Side-chain swaps in a nanobody against nuclear transport factor 2

A tryptophan on one of its strands, with a broad, flat indole ring, is the most distinctive residue of this site on nuclear transport factor 2. The rest of the site mixes nonpolar and polar residues, mostly from strands and loops.

The target sequence: MGSATRPAPESAWIDASCLTWEGQQFQGKAAIVEKLSSLPFQKIQHSITAQDHQPTPDSCIISMVVGQLKADEDPIMGFHQMFLLKNINDAWVCTNDMFRLALHNFG

The starting nanobody, a 117-residue VHH: QLQLVESGGGLVQAGGSMRLSCAASGSSNDFSNGWHRQAPGKQRELVAAIFDDFPIYDDSVKGRFTISRDNTKNTVYLQMNSLKVEDTAVYYCARGELLLFGLELYWGQGTQVTVSS

Modelled complex:
Amino acid sequence: MGSATRPAPESAWIDASCLTWEGQQFQGKAAIVEKLSSLPFQKIQHSITAQDHQPTPDSCIISMVVGQLKADEDPIMGFHQMFLLKNINDAWVCTNDMFRLALHNFG
Amino acid sequence: QLQLVESGGGLVQAGGSMRLSCAASGSSNDFSNGWHRQAPGKQRELVAAIFDDFPIYDDSVKGRFTISRDNTKNTVYLQMNSLKVEDTAVYYCARGELLLFGLELYWGQGTQVTVSS
């Protein structure tokens, strides 16, 4: 299982980036970094169980990730995440990120 | 911490072939692997990247270069064929790791490729 401290690097985002976190949308690098920095945990561990990638006609990569995470001492939870990645000036940046926890029952 | 080590560079004549290797140690949660190059006086540029099993290439190397990955050795390769003098550069491998809330990029120290006419 992978391990990470609170996510940081502003280099992963650009002003055009958009994050949707559990249905709430954040536009631009500053808003995204503020949201991710404010999440209520000190340590998070994650494990990717599956990933899929597709090229777009405009040379980006759509990536879908399914996995599990453990924030601090909370129970392990599943998650789904989708990225759009673009290479800009010799760097891969995330222009779109949609994240949701994988809920157990949908009634 | 992810660490990347390139190998395989050197001197080769135009029209020749060379294979670069990039061995990684550390995290197993890698997301993407790639090769970049920097010629003297120029900015570093993407050459090829591979996302799981899907490769992408810069137009200047399509049909000549092939990126591949051996997951059992945690190693990424760049096979370079039909080399041209303009391919002369320091080649860096790069790996993207998915940190739950973003992508962190790691770079190797680079290996020199010199193509002589």

All structures and binding effects described here were computed rather than measured, so they remain predictions, however plausible. Numbering is sequential along each chain and follows no antibody scheme. Each candidate was compared with the reference, meaning the best design up to that point, beginning with the starting nanobody.

The swap F51E, in CDR2, gave a predicted loss. It replaced an aromatic ring with a negatively charged side chain. Neither the start nor this candidate could be placed reliably on the target, so no particular contact could be blamed.

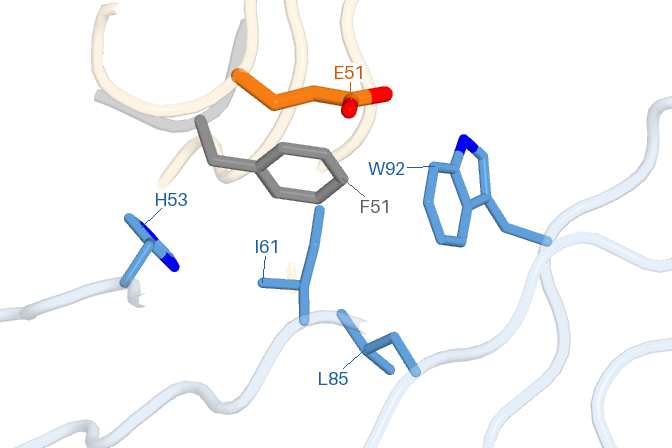
F51E, with the old side chain in gray, the new one in orange, and target H53, I61, L85 and W92 in blue. Dashes in these pictures mark polar contacts in a single prediction; a bond that most other predictions lack is treated as absent in the text.

In CDR3, L98E was predicted to impair binding. The binding geometry remained uncertain. Burying a carboxylate generally costs more than burying a leucine, but there were no dependable contacts to support that explanation.

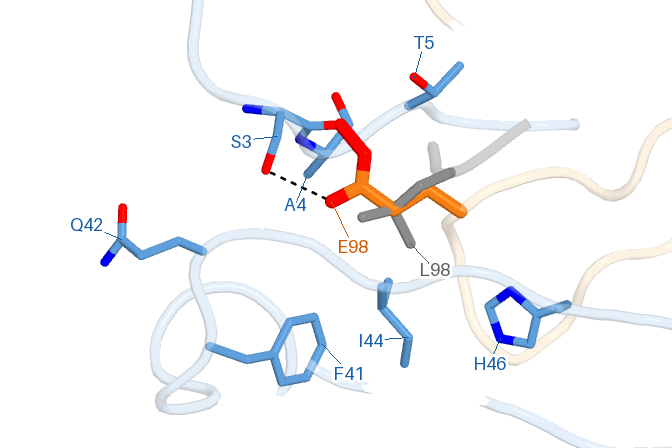
L98E, with the old binder laid onto the new pose, near target F41, Q42, I44 and H46.

For N29D, in CDR1, the predicted effect was neutral. Aspartate kept the shape of asparagine while adding a charge, and the complex still had no well-defined arrangement. The start remained the reference.

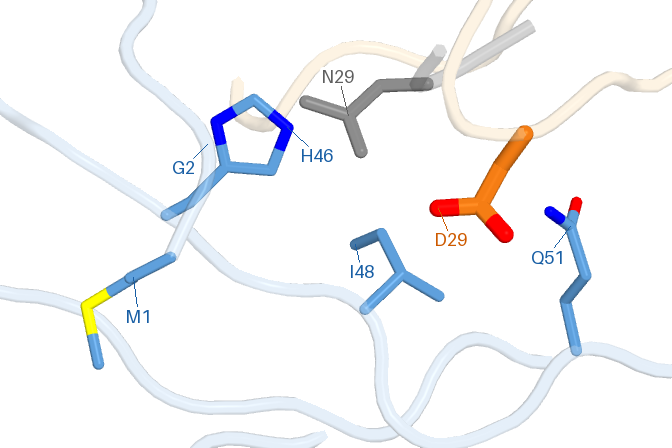
N29D near target H46, I48 and Q51.

F31I, also in CDR1, brought a large predicted gain. The nanobody now took up a credible pose, with I31 resting against target H53. A compact aliphatic side chain probably let the loop settle where a bulky ring had not. This candidate became the reference.

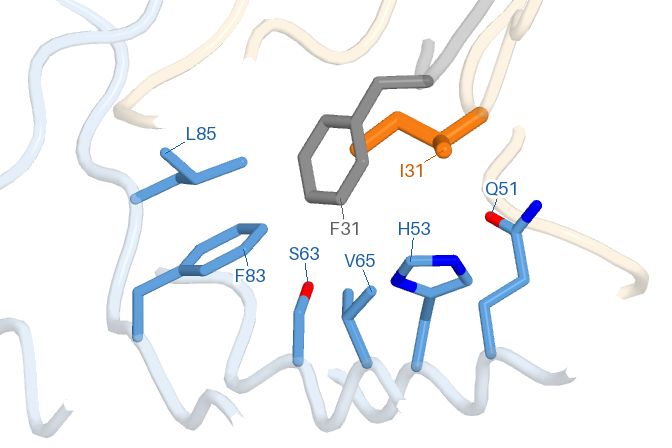
F31I with target Q51, H53, S63, V65, F83 and L85.

With L103I, in CDR3, the modelled interface improved. Leucine had touched target L85 and W92, the tryptophan introduced above, whereas isoleucine kept only L85. Elsewhere in the loop, binder L98 reached target H46, L99 met target R6, and L100 formed a main-chain hydrogen bond with R6. Moving the side-chain branch closer to the backbone may have favored a better loop shape. The swap was carried forward, making the reference F31I+L103I.

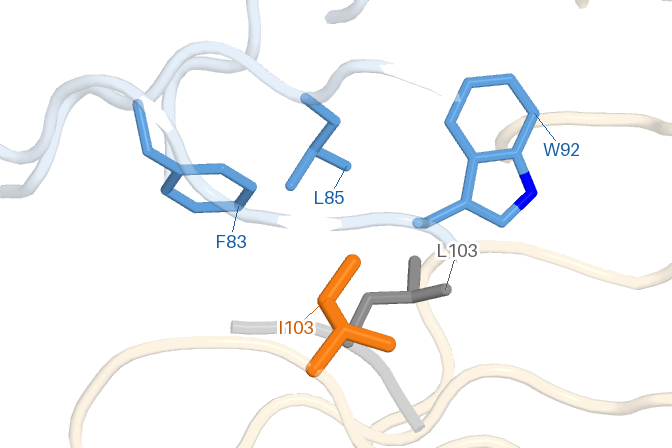
L103I beside target F83, L85 and W92.

The predicted effect of D30V, in CDR1, was negative. Valine preserved the hydrogen bond from this position's backbone to target Q51. However, binder D52, I56 and L98 lost their packing against target Q51, W92 and H46, respectively. New contacts from binder N29 and L100 apparently did not compensate, suggesting that the cost was indirect.

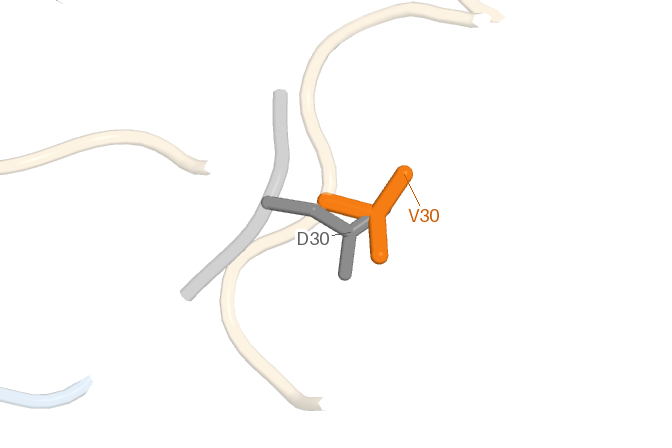
D30V, with no target residue near enough to be drawn.

I56T, in CDR2, produced a predicted loss. Isoleucine had lain against target I61 and W92, while threonine held no lasting contact. The two residues branch alike, but threonine is shorter and carries a hydroxyl, which probably made it a poorer partner for this nonpolar patch.

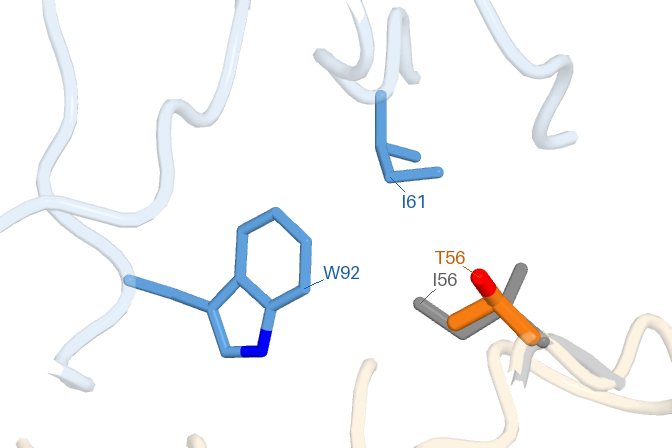
I56T next to target I61 and W92.

With F51M, the modelled interface deteriorated sharply. In the reference, the phenylalanine spanned target H53, I61 and W92. Methionine retained H53 and I61 but lost the tryptophan. Hydrophobicity alone thus seemed insufficient, and a rigid, flat ring probably suited these aromatic neighbors better than a flexible chain.

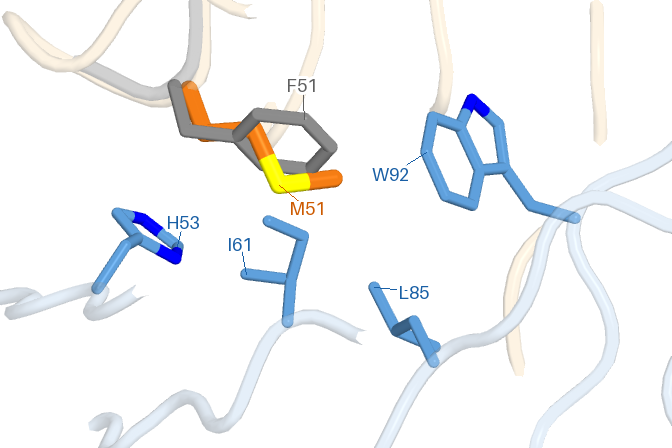
F51M among target H53, I61, L85 and W92.

Y106L, in CDR3, was predicted to impair binding. Tyrosine had only grazed target R6, and leucine found no stable partner. Over in CDR1, binder N29 lost its hydrogen bonds to the backbone of target H46 and I48. The tyrosine may have helped position the loops, since its own slight contact hardly explained the result.

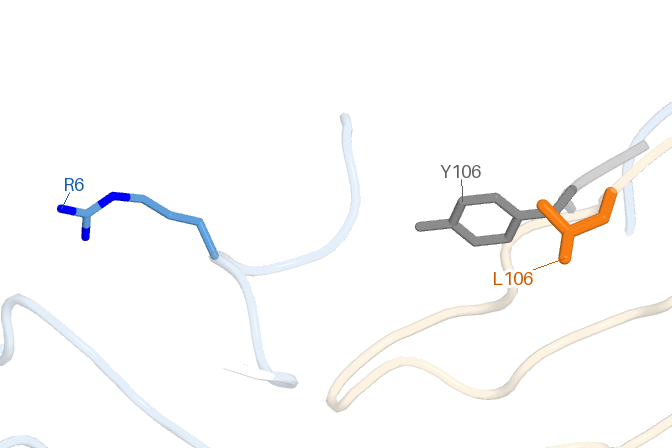
Y106L near target R6.

I31L left predicted binding essentially unchanged. Isoleucine sat against target H53 and F83 in this reference, and leucine did the same. The position appeared to accept either branching pattern in an aliphatic residue of this size. Isoleucine was retained.

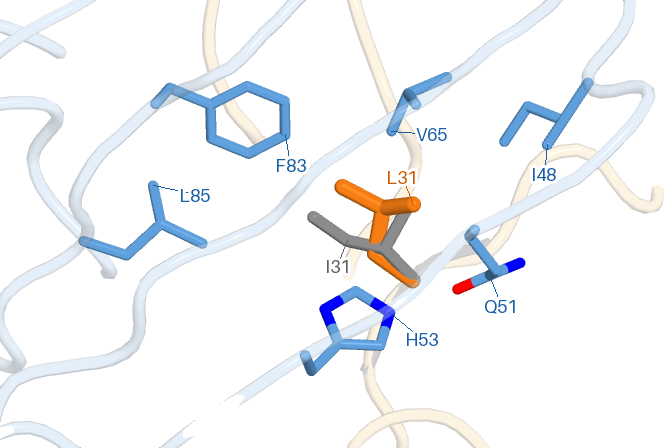
I31L with target I48, Q51, H53, V65, F83 and L85.

F51Q caused a large predicted loss. Where the ring had covered target H53, I61 and W92, a polar amide left the whole nanobody without a reliable placement. Glutamate, methionine and glutamine had all fallen short of phenylalanine, consistent with a need for a nonpolar aromatic face here.

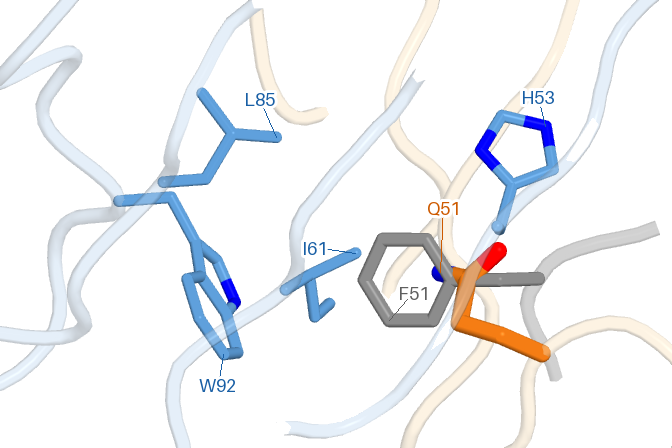
F51Q among target H53, I61, L85 and W92.

For G102L, in CDR3, the predicted effect was negative. Glycine had brushed target A8, W13, C94 and D97, while leucine packed against A8, P9 and A12. Meanwhile, binder L99 lost target R6 and A8, and the L100 backbone lost its hydrogen bond to target T5. The added bulk, or the loss of glycine's backbone freedom, may have displaced these neighbors.

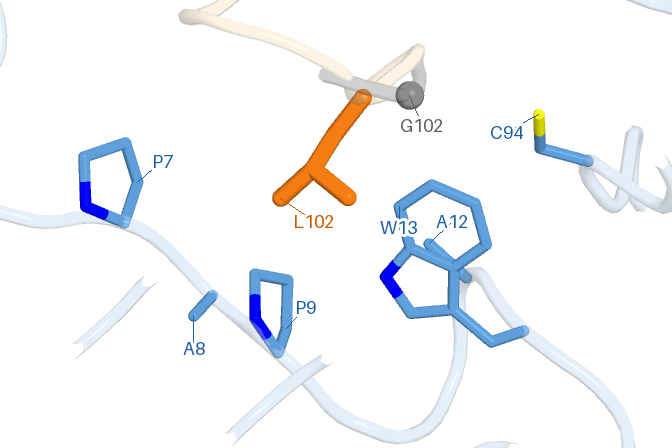
G102L beside target P7, A8, P9, A12, W13 and C94.

At the adjacent position, F101Y led to a predicted loss. Phenylalanine had nestled among target W13, L19, W21, L36, D97 and F99, of which tyrosine kept only L36. The added hydroxyl may have pushed the rigid ring out of place without earning a hydrogen bond in return, though the contacts alone did not establish the cause.

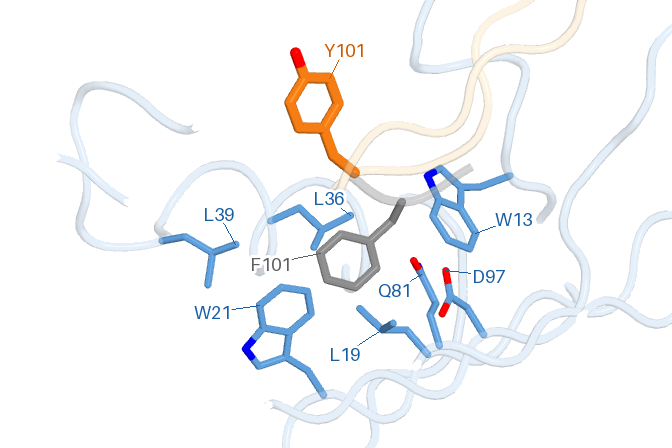
F101Y with target W13, L19, W21, L36 and D97.

D52Y, in CDR2, was predicted to impair binding severely. Aspartate had fitted against target Q51, whereas tyrosine made only glancing contact with target H53. In CDR3, binder L98 and L99 also parted from target H46 and R6. The ring was plausibly too large for this spot, although size and charge changed together.

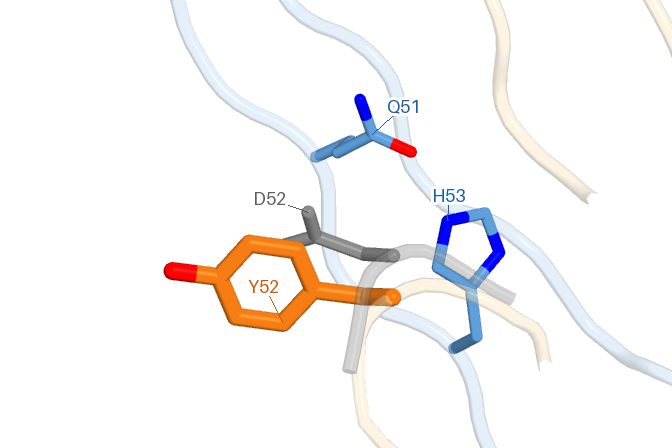
D52Y next to target Q51 and H53.

L99V, in CDR3, yielded neither a predicted gain nor a loss. The shorter valine kept target A8 but no longer reached R6. A backbone hydrogen bond from binder L100 to target T5 disappeared, and another formed from binder G102 to target D97. The changes seemed to balance, and the reference kept its leucine.

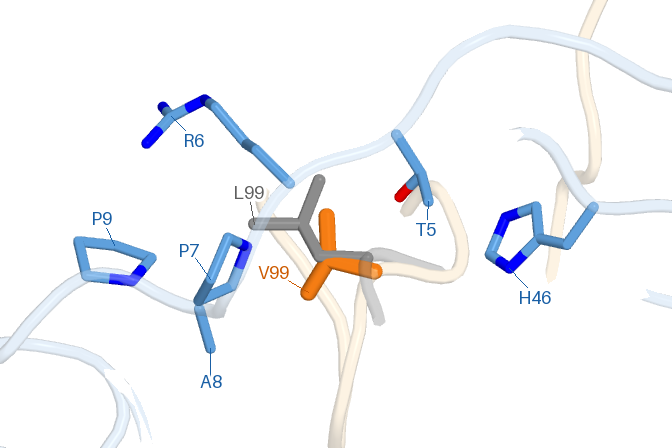
L99V near target T5, R6, P7, A8, P9 and H46.

F101R was predicted to improve binding. Of the phenylalanine's packing partners, arginine kept only target L36, as tyrosine had, but it also formed a backbone hydrogen bond to target W13. The pose shifted: binder N29 gained a hydrogen bond to target H46, the backbone of framework L46 bonded to target D90, and binder F51 reached target L85, while L99 left target R6 and A8. No salt bridge appeared for the arginine, so the benefit probably came from reseating the nanobody. The reference became F31I+F101R+L103I.

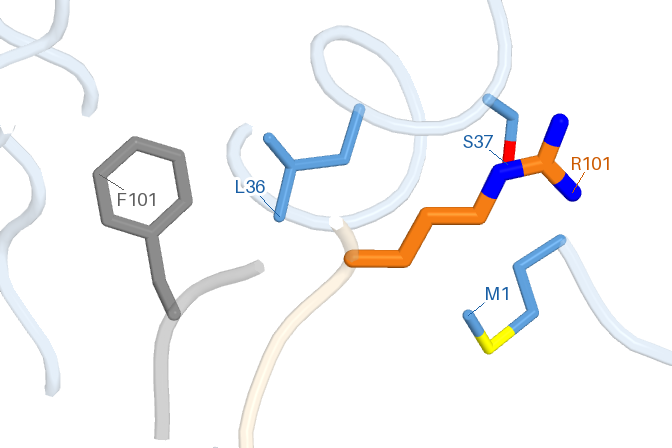
F101R, with the old binder laid onto the new pose, near target M1, L36 and S37.

I31F restored the starting residue in CDR1, and the modelled interface deteriorated markedly. Isoleucine had rested on target F83, while phenylalanine spread across H53, S63, V65, F83 and L85. Yet binder N29 lost its packing with target S47 and its hydrogen bond to the I48 backbone, and binder D30 lost its backbone bond to target Q51. In keeping with the earlier swaps here, the ring seemed to win contacts at the expense of the loop's polar anchors.

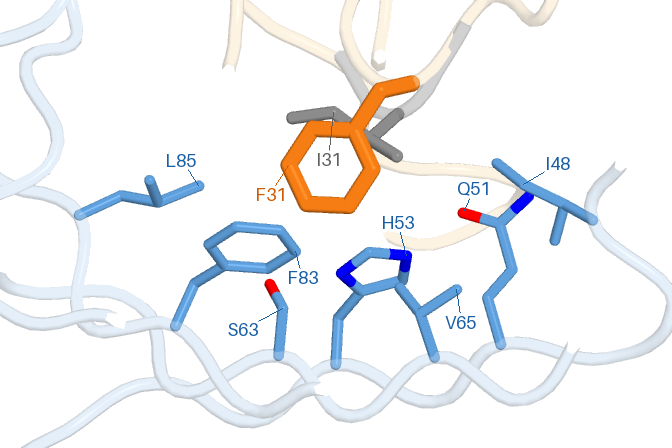
I31F with target I48, Q51, H53, S63, V65, F83 and L85.

The best design overall was F31I+F101R+L103I, which had a confidently modelled interface and a large predicted gain over the start.

Its sequence: QLQLVESGGGLVQAGGSMRLSCAASGSSNDISNGWHRQAPGKQRELVAAIFDDFPIYDDSVKGRFTISRDNTKNTVYLQMNSLKVEDTAVYYCARGELLLRGIELYWGQGTQVTVSS

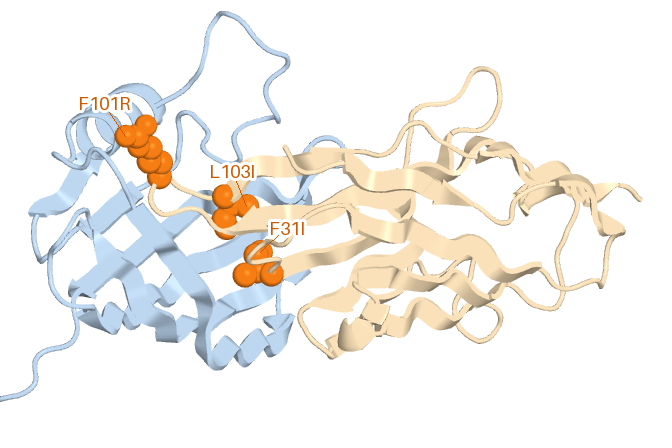
The whole final complex, with the target in pale blue, the binder in pale orange, and the side chains changed by F31I+F101R+L103I as orange spheres.

For this target, the predictions favor nonpolar cover over W92 and its neighbors, supplied in CDR2 by an aromatic F51 and a branched I56. In CDR1 they favor isoleucine or leucine at 31, near target F83, leaving binder N29 and D30 free to hydrogen-bond to target H46, I48 and Q51. In CDR3 they favor arginine at 101, glycine at 102, isoleucine at 103 and tyrosine at 106, apparently for how these seat the loops.

The final model also placed binder L98 against target I48, V65 and F83, and binder L100 among target W21, L39, F41, I44 and F99, both fitting surroundings for hydrophobic side chains. Framework H36 and R44 held target D90 through a hydrogen bond and a salt bridge, although these residues, like L100, were never varied.

The predictions argue against polar replacements at binder 51, 56 and 98, even a nonpolar methionine at 51, rings at 31 and 52, valine at 30, tyrosine at 101 and added bulk at 102. Above all, they favor side chains that let the surrounding loop fit the target, even when another residue would touch more of it.